A phenylalanine on a helix stands out in this site on the HEPN domain-containing protein from Flavobacteriaceae: flanked by aspartates, it meets two loops of the starting nanobody. All structures and binding effects described here are computed, and none has been measured.

Target sequence: MARKYLSQAKKELGKKEAFYIALEKALHNFLKAKLNIETSDISKEKITSLLEDRNIDAATINEFMEVLDDCDFARYTPTTNVMMQQEFDKAKQVITKIDKQL

Starting nanobody: QVQLQESGGGLVQPGGSLRLSCAASGSTSRINVYGWYRQVPGKERELVATINSRGKTGFADSARGRFTISRGNAKNTVYLQMNNLKPEDTAVYYCWSLEGWFEGVETWGQGTQVTVSS

Backbone model:
């Protein structure tokens, strides 16, 4: 399940710009598929609200939002291959948790 | 719309300190990252420091260890504390914000001059 959303991001590991763009897109595609939403008009408050409406627990919602915030942030700060791998693993774990609770 | 207004620039001696402020107004709830860039005439703007909505910070190598970035939480204000200033820090400093998270919308302030000169 998580593998199908994250395949491009895994491919781009080590290429900071390409990796974080691909990771952010993977999270977007996951939300679109699972929540049936249009992403062009999504805010953090809206994502939070939609996940709350699906009874996703608060800790899991926070983890998801943290990964989203990290994707934009990491593009504008120094990052390492270790940090990219850690973020990839976090994204995989949180997507799996959300999918299990839906 | 987001609007950014810088303040706190000025003339300072080498080794001195300045604190820049950036006030964000308008539809600020969607801002994911705030930052400071600087520009020396004839060169491209360069990133100095960033801060996200969770308080994580990032710094260019030239700023690391000398500058800090912080937020006034409820007021959408961002600060850049610059210590141990050097002549090469002379530039126009711009507040910057990134709104959204797929194809983010950037907003820039008008800039504030920092001059480090003996």
């Amino acid at each position: 399940m998580a593998r199908k959303y994250l395949s491009q991001a895994k491919k781009e590991l080590g290429k900071k710009e390409a990796f974080y763009i691909a990771l952010e897109k993977a999270l977007h595609n996951f939300l679109k598929a699972k929540l049936n939403i249009e992403t062009s008009d999504i805010s953090k408050e809206k994502i939070t609200s939609l996940l709350e409406d699906r009874n996703i627990d608060a800790a899991t919602i926070n983890e998801f939002m943290e990964v989203l915030d990290d994707c934009d942030f990491a593009r504008y700060t120094p990052t390492t291959n270790v940090m990219m791998q850690q973020e990839f693993d976090k994204a995989k774990q949180v997507i799996t948790k959300i999918d299990k609770q839906l | 719309q987001v609007q950014l207004q810088e303040s706190g620039g000025g003339l300072v001696q080498p080794g001195g300190s300045l604190r820049l402020s950036c006030a964000a107004s308008g539809s600020t709830s969607r801002i994911n990252v705030y930052g400071w860039y600087r520009q020396v005439p004839g060169k491209e703007r360069e990133l100095v420091a960033t801060i996200n909505s969770r308080g994580k910070t990032g710094f260019a190598d030239s700023a690391r260890g000398r500058f800090t970035i912080s937020r006034g939480n409820a007021k959408n204000t961002v600060y850049l504390q610059m210590n141990n200033l050097k002549p090469e820090d002379t530039a126009v400093y711009y507040c910057w914000s990134l709104e959204g998270w797929f194809e983010g919308v950037e907003t820039w302030g008008q800039g504030t001059q920092v001059t480090v000169s003996s």

Numbering runs sequentially along each chain rather than following an antibody scheme. Every swap is in the nanobody, whose binding loops are CDR1, CDR2 and CDR3. Each candidate is made from, and compared with, the parent sequence, meaning the best design so far.

## Candidate 1

What does Gly104→Asn do in CDR3?

Prediction: Computed binding goes up. Glycine has no steady target contact, whereas the asparagine amide hydrogen-bonds to the target's Arg75, a plausible source of the gain. The nanobody's Trp101 also trades packing on target Glu24 for a backbone hydrogen bond to Asp72. This candidate becomes the parent sequence.

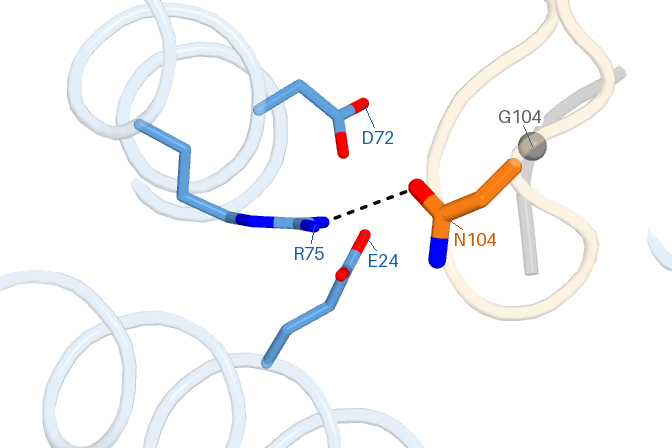
Gly104→Asn near target Glu24, Asp72 and Arg75, with the old residue in gray, the new one in orange and the target's residues in blue. Each close-up shows one of several predicted models, with close polar atoms joined by dashes; only those that persist from model to model count as bonds in the text.

## Candidate 2

How does Ser53→Thr + Glu103→Lys, in CDR2 and CDR3, fare?

Prediction: The pair is strongly favored by the calculation. The direct contacts do not explain why: Thr53 gives up serine's hydrogen bond to target Lys44 and only grazes Asp69, while position 103 has no steady partner before or after. Elsewhere, the nanobody's Phe102 gains packing on target Leu27 and Leu31, and its Asn104 switches from target Arg75 to Glu24. Better hydrophobic burial may be responsible, but neither swap can be credited alone. Both are carried forward.

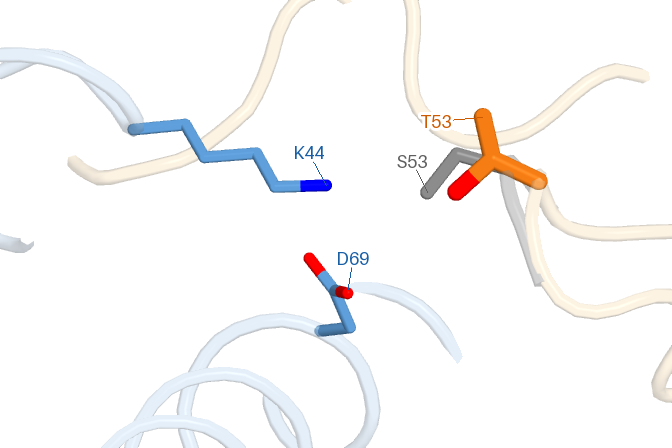
Ser53→Thr beside target Lys44 and Asp69.

## Candidate 3

What follows from Gly100→Met in CDR3?

Prediction: Computed binding goes down. Glycine only brushes target Asp72, and methionine adds packing on Lys44. However, three nanobody contacts disappear: Leu47 with target Pro78, Thr50 with target Thr77, and Arg54 with target Glu66. A local gain seems to be paid for across the interface, and the parent sequence stays.

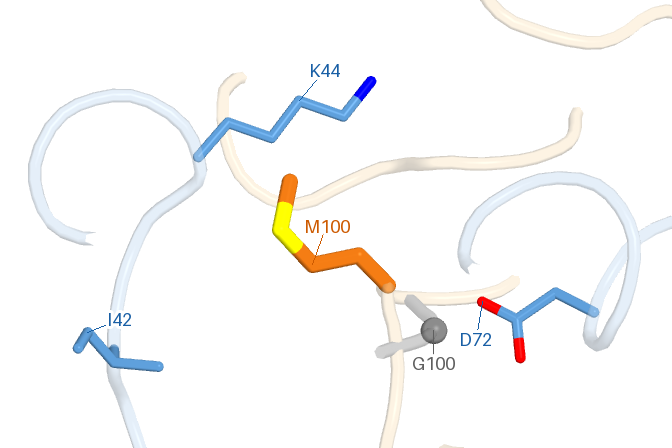
Gly100→Met among target Ile42, Lys44 and Asp72.

## Candidate 4

How does Gly100→His compare with the parent sequence?

Prediction: It is disfavored by the calculation. The ring rests on target Ser43 and Lys44, but the neighboring Trp101 and Phe102 lose their packing on target Ser43 and Leu27, respectively. The nanobody's Arg54 again loses its salt bridge to Glu66. A side chain here may unsettle the loop's aromatic pair, so glycine remains.

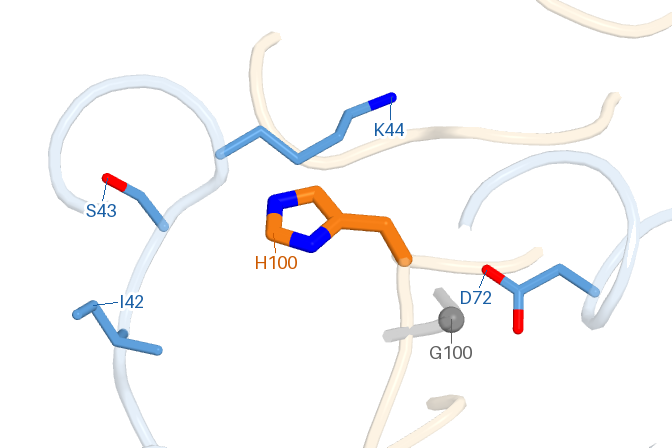
Gly100→His among target Ile42, Ser43, Lys44 and Asp72.

## Candidate 5

What about a small side chain, Gly100→Ser?

Prediction: Computed binding falls sharply. Serine merely skims target Lys44 and Asp72, and the same three contacts vanish as with methionine. Since a small residue also fares poorly, bulk alone is not the explanation. The loop may need a backbone shape that glycine adopts most easily. The swap is dropped.

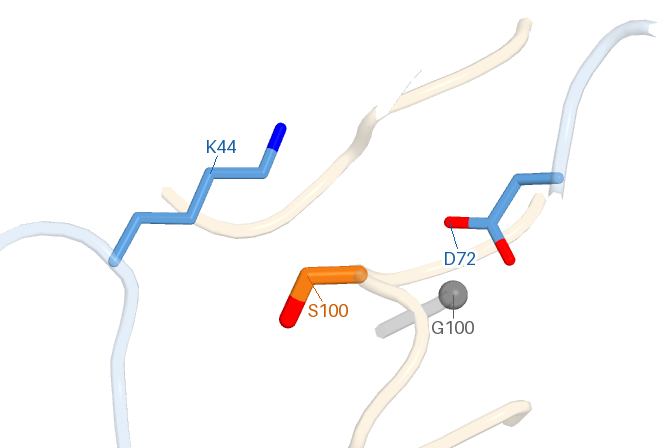
Gly100→Ser beside target Lys44 and Asp72.

## Candidate 6

What is the effect of Asn32→Thr + Lys56→Arg, in CDR1 and CDR2?

Prediction: The pair is predicted to be advantageous. Thr32 preserves asparagine's hydrogen bond and packing with target Asp72. Arg56 keeps lysine's salt bridge to target Asp70 and its packing on Phe73, and adds a salt bridge to Glu87. Arginine's broad charged group suits spanning two carboxylates, although its contribution is not isolated. This becomes the parent sequence.

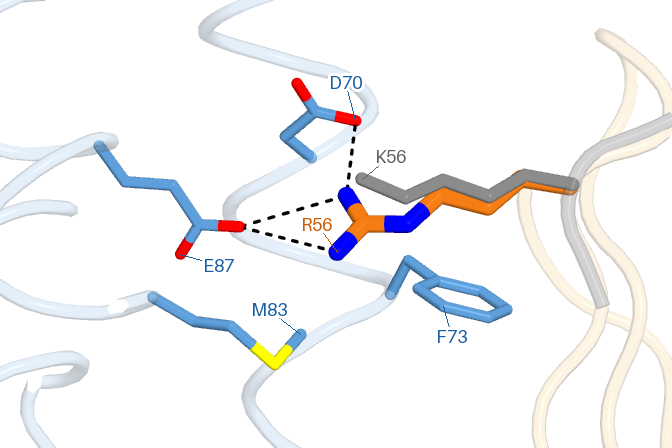
Lys56→Arg with target Asp70, Phe73, Met83 and Glu87.

## Candidate 7

Where does Thr50→Val + Glu106→Leu, in CDR2 and CDR3, lead?

Prediction: It is strongly disfavored by the calculation. Val50 packs on target Phe73 but lacks the hydroxyl for threonine's hydrogen bond to Thr77. Leu106 packs on target Tyr76, which glutamate hardly reached. Meanwhile, the nanobody's Arg56 loses target Glu87, and its Phe102 loses Leu27 and Leu31. The new nonpolar contacts apparently cannot compensate, and neither swap is kept.

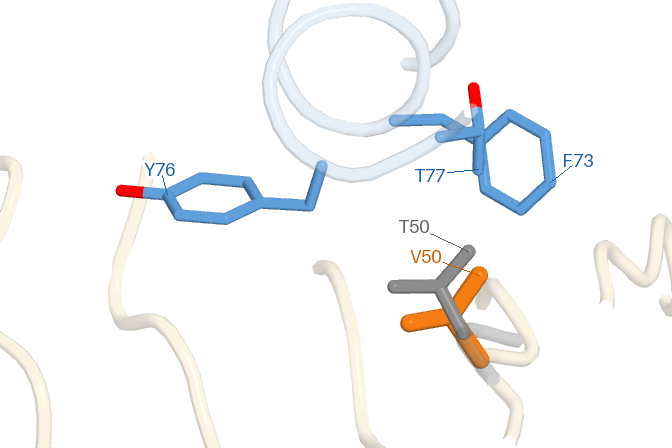
Thr50→Val near target Phe73, Tyr76 and Thr77.

## Candidate 8

How does Arg56→Tyr + Asn104→Ser, in CDR2 and CDR3, perform?

Prediction: Computed binding drops steeply. Tyr56 still lies against target Phe73 but, being uncharged, forfeits the salt bridges to Asp70 and Glu87. Ser104 hydrogen-bonds to target Arg75 instead of Glu24. Losing a positive charge beside two acids is a likely cost, though either swap could contribute. The parent sequence stands.

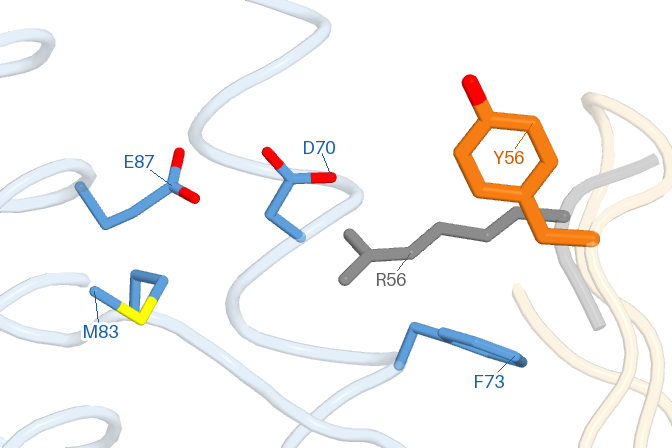
Arg56→Tyr with target Asp70, Phe73, Met83 and Glu87.

## Candidate 9

What happens with Gly58→Leu in CDR2?

Prediction: The swap is predicted to be very damaging. Glycine lightly touches target Phe73 and Thr77, while leucine packs on both and on Pro78. Yet the nanobody's Thr50 loses its hydrogen bond to Thr77, and its Arg54 ends up near the like-charged target Lys44. Leucine probably wedges into a close approach between the chains, and it is discarded.

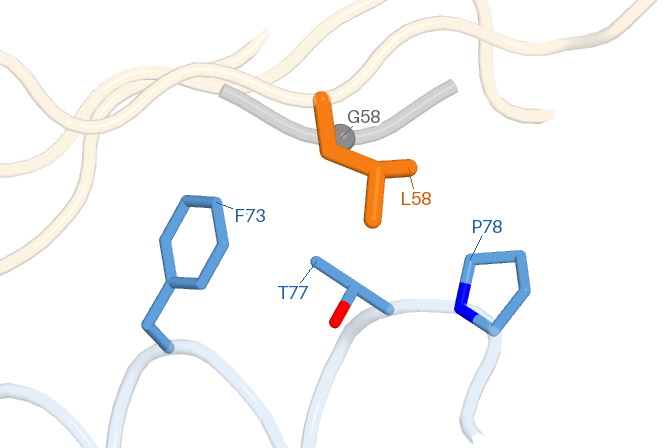
Gly58→Leu against target Phe73, Thr77 and Pro78.

## Candidate 10

What comes of Asn52→Thr + Arg56→Glu, both in CDR2?

Prediction: The calculation heavily disfavors the pair. Both positions still pack on target Phe73, but Glu56 loses arginine's two salt bridges and puts a negative charge near target Asp70. Repulsion is a reasonable explanation, consistent with the tyrosine result, although Thr52 may share the blame. Neither swap is retained.

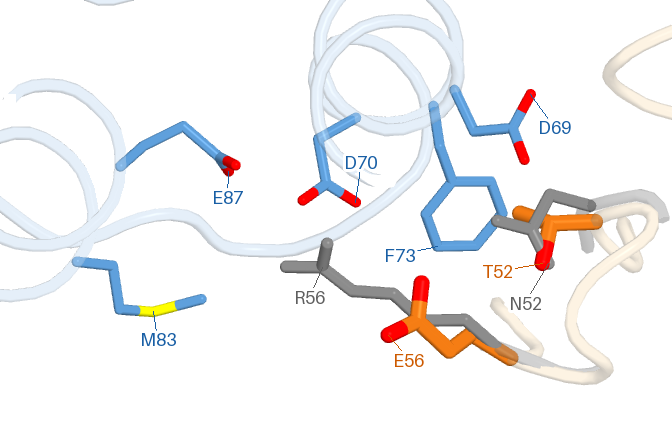
Arg56→Glu + Asn52→Thr with target Asp69, Asp70, Phe73, Met83 and Glu87.

## Candidate 11

How does the design respond to Asn52→Leu + Leu98→Pro, in CDR2 and CDR3?

Prediction: Computed binding goes far down. Leu52 extends asparagine's contact with target Phe73 to Asp69 and Asp72, placing a nonpolar group against two acids. Pro98 keeps target Tyr76 but loses leucine's packing on Asp72, and it restricts the backbone. The whole nanobody shifts on the target, perhaps because of either swap. The parent sequence is unchanged.

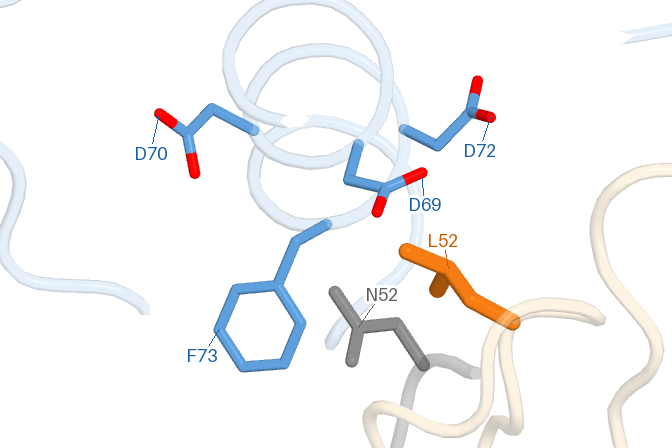
Asn52→Leu near target Asp69, Asp70, Asp72 and Phe73.

## Candidate 12

What does Val33→Trp + Phe59→Gly, in CDR1 and CDR2, bring?

Prediction: A large loss in computed binding. Trp33 keeps valine's packing on target Asp72 and Phe73 and also reaches Asp69, hydrogen-bonding to its backbone. However, the nanobody's Thr32 and Asn52 lose packing on Asp72 and Phe73, respectively, suggesting crowding. Gly59 gives up a faint contact with target Pro78 and could loosen the nanobody's own structure. Both are set aside.

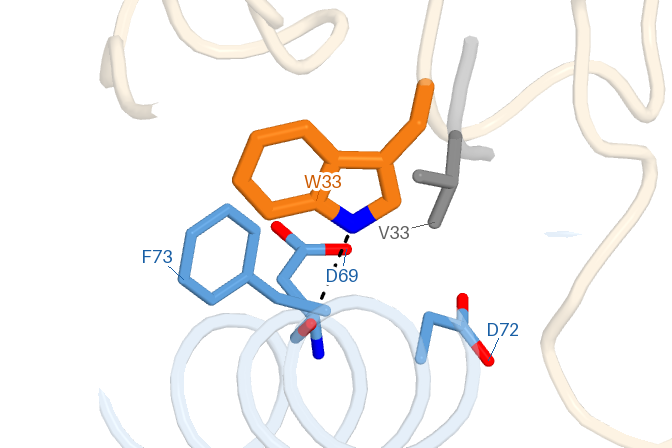
Val33→Trp against target Asp69, Asp72 and Phe73.

## Candidate 13

What is the outcome of Phe59→Trp + Leu98→Arg, in CDR2 and CDR3?

Prediction: The pair is predicted to be highly damaging. Trp59, like phenylalanine, scarcely meets target Pro78. Arg98 forms a salt bridge to target Asp72 and a hydrogen bond to Tyr76, but sits near the positive Arg75. The nanobody's Thr32 and Val33 both lose packing on Asp72. This mixed-charge spot may suit neutral leucine better, and the parent sequence stays.

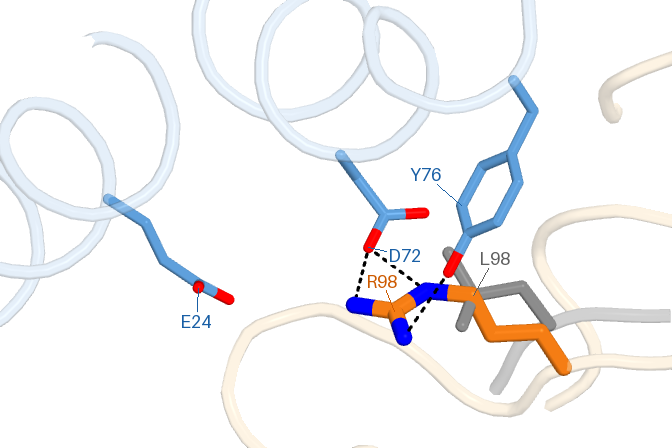
Leu98→Arg with target Glu24, Asp72 and Tyr76.

## Candidate 14

How does Leu98→Met + Phe102→Asn, both in CDR3, turn out?

Prediction: Computed binding declines sharply. Met98 holds target Tyr76 but not Asp72. Phe102 nestles among target Glu24, Leu27, His28, Leu31, Ile42 and Leu68, whereas Asn102 makes only a backbone hydrogen bond to Glu24. Vacating this largely hydrophobic pocket is probably the greater cost. Neither swap goes forward.

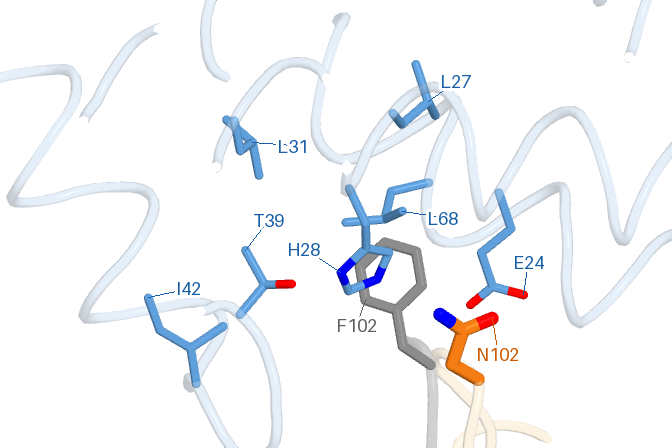
Phe102→Asn among target Glu24, Leu27, His28, Leu31, Thr39, Ile42 and Leu68.

## Candidate 15

What results from Ile51→Val + Phe102→Gly, in CDR2 and CDR3?

Prediction: This pair is strongly disfavored by the calculation. Position 51 only grazes target Phe73 with either residue. Gly102, like asparagine, leaves the pocket unfilled and makes just a backbone hydrogen bond to target Glu24. The two candidates together point to the phenyl ring's importance, though neither changes it alone. The parent sequence holds.

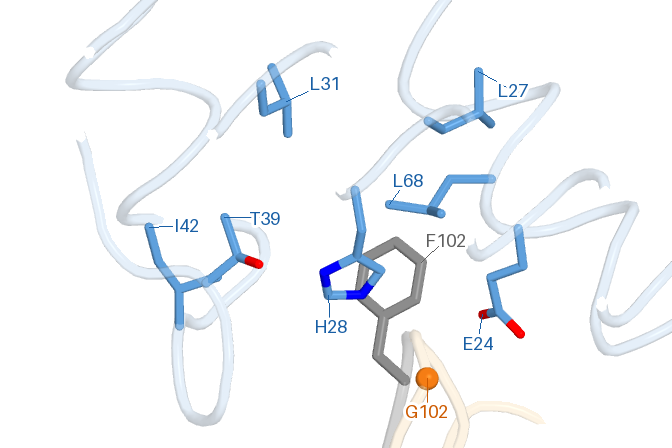
Phe102→Gly among target Glu24, Leu27, His28, Leu31, Thr39, Ile42 and Leu68.

## Candidate 16

How does Val33→Ile + Leu98→Lys, in CDR1 and CDR3, measure up?

Prediction: Computed binding goes down. Ile33 adds target Tyr76 to valine's contacts, and Lys98 forms a salt bridge to Asp72 while still packing on Tyr76. In exchange, the nanobody's Thr32 loses packing on Asp72, and its Thr50 swaps target Thr77 for the Tyr76 backbone. As with arginine, the new salt bridge seems not to offset the rearrangement. Both swaps are dropped.

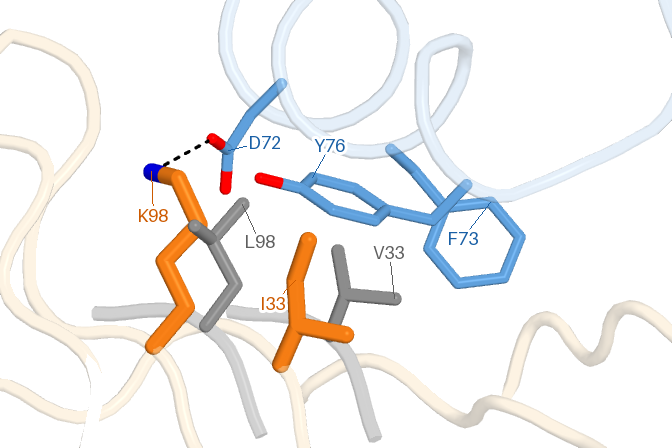
Val33→Ile + Leu98→Lys against target Asp72, Phe73 and Tyr76.

## Candidate 17

What does Gly100→Phe do in CDR3?

Prediction: It is predicted to be severely damaging. Where glycine barely reaches target Asp72, the ring packs on Lys44, Ile47 and Leu68. However, the nanobody's Thr32 and Thr50 lose their hydrogen bonds to target Asp72 and Thr77, and its Leu47 leaves Pro78. The result fits a need for glycine's backbone freedom, and the swap is not kept.

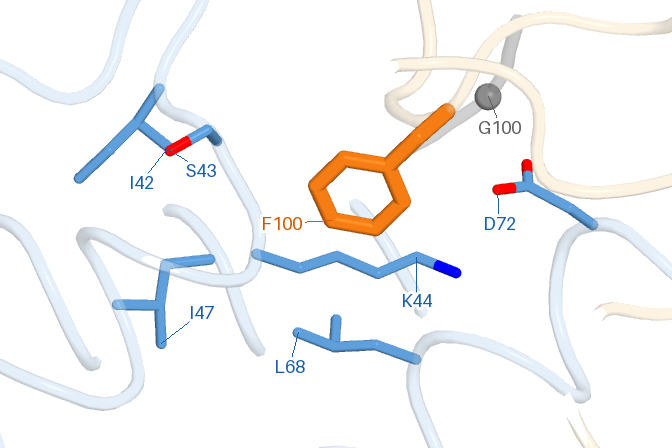
Gly100→Phe among target Ile42, Ser43, Lys44, Ile47, Leu68 and Asp72.

## The resulting design

Candidate 6 is the best overall, carrying Asn32→Thr + Ser53→Thr + Lys56→Arg + Glu103→Lys + Gly104→Asn. Its predicted binding is far better than that of the starting nanobody, and its interface is modelled with confidence.

Final nanobody: QVQLQESGGGLVQPGGSLRLSCAASGSTSRITVYGWYRQVPGKERELVATINTRGRTGFADSARGRFTISRGNAKNTVYLQMNNLKPEDTAVYYCWSLEGWFKNVETWGQGTQVTVSS

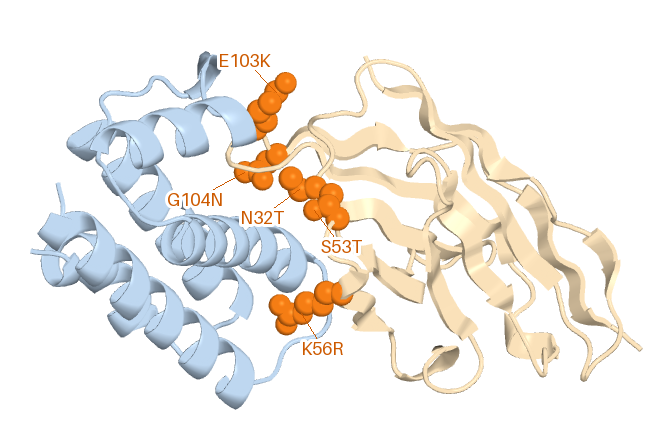
The whole final complex, with the target in pale blue, the nanobody in pale orange and the side chains that differ from the start as orange spheres.

## What the target wants

The predictions favor two aromatic anchors in CDR3. Phe102 fills the target pocket lined by Leu27, Leu31, Ile42 and Leu68, while Trp101, never swapped here, lies against target Ile42, Ile47, Met65 and Leu68. Beside them, the loop does best with Gly100 and with Asn104, which hydrogen-bonds to target Glu24.

The target's acidic patch suits long, positive side chains: the nanobody's Arg54 pairs with Glu66 and Asp69, and its Arg56 with Asp70 and Glu87. Around target Asp72, Phe73 and Tyr76, the predictions favor modest, neutral residues at nanobody positions 32, 33, 52 and 98, with Trp96 resting on Tyr76 and the hydroxyl of Thr50 reaching target Thr77.

Single swaps argue against replacing the nanobody's Gly100 or adding bulk at Gly58. Paired swaps, less conclusively, argue against removing the ring at 102 or the positive charge at 56, and against putting charge or proline at 98. Extra contacts at a swapped position often accompany lower computed binding when established contacts elsewhere are lost.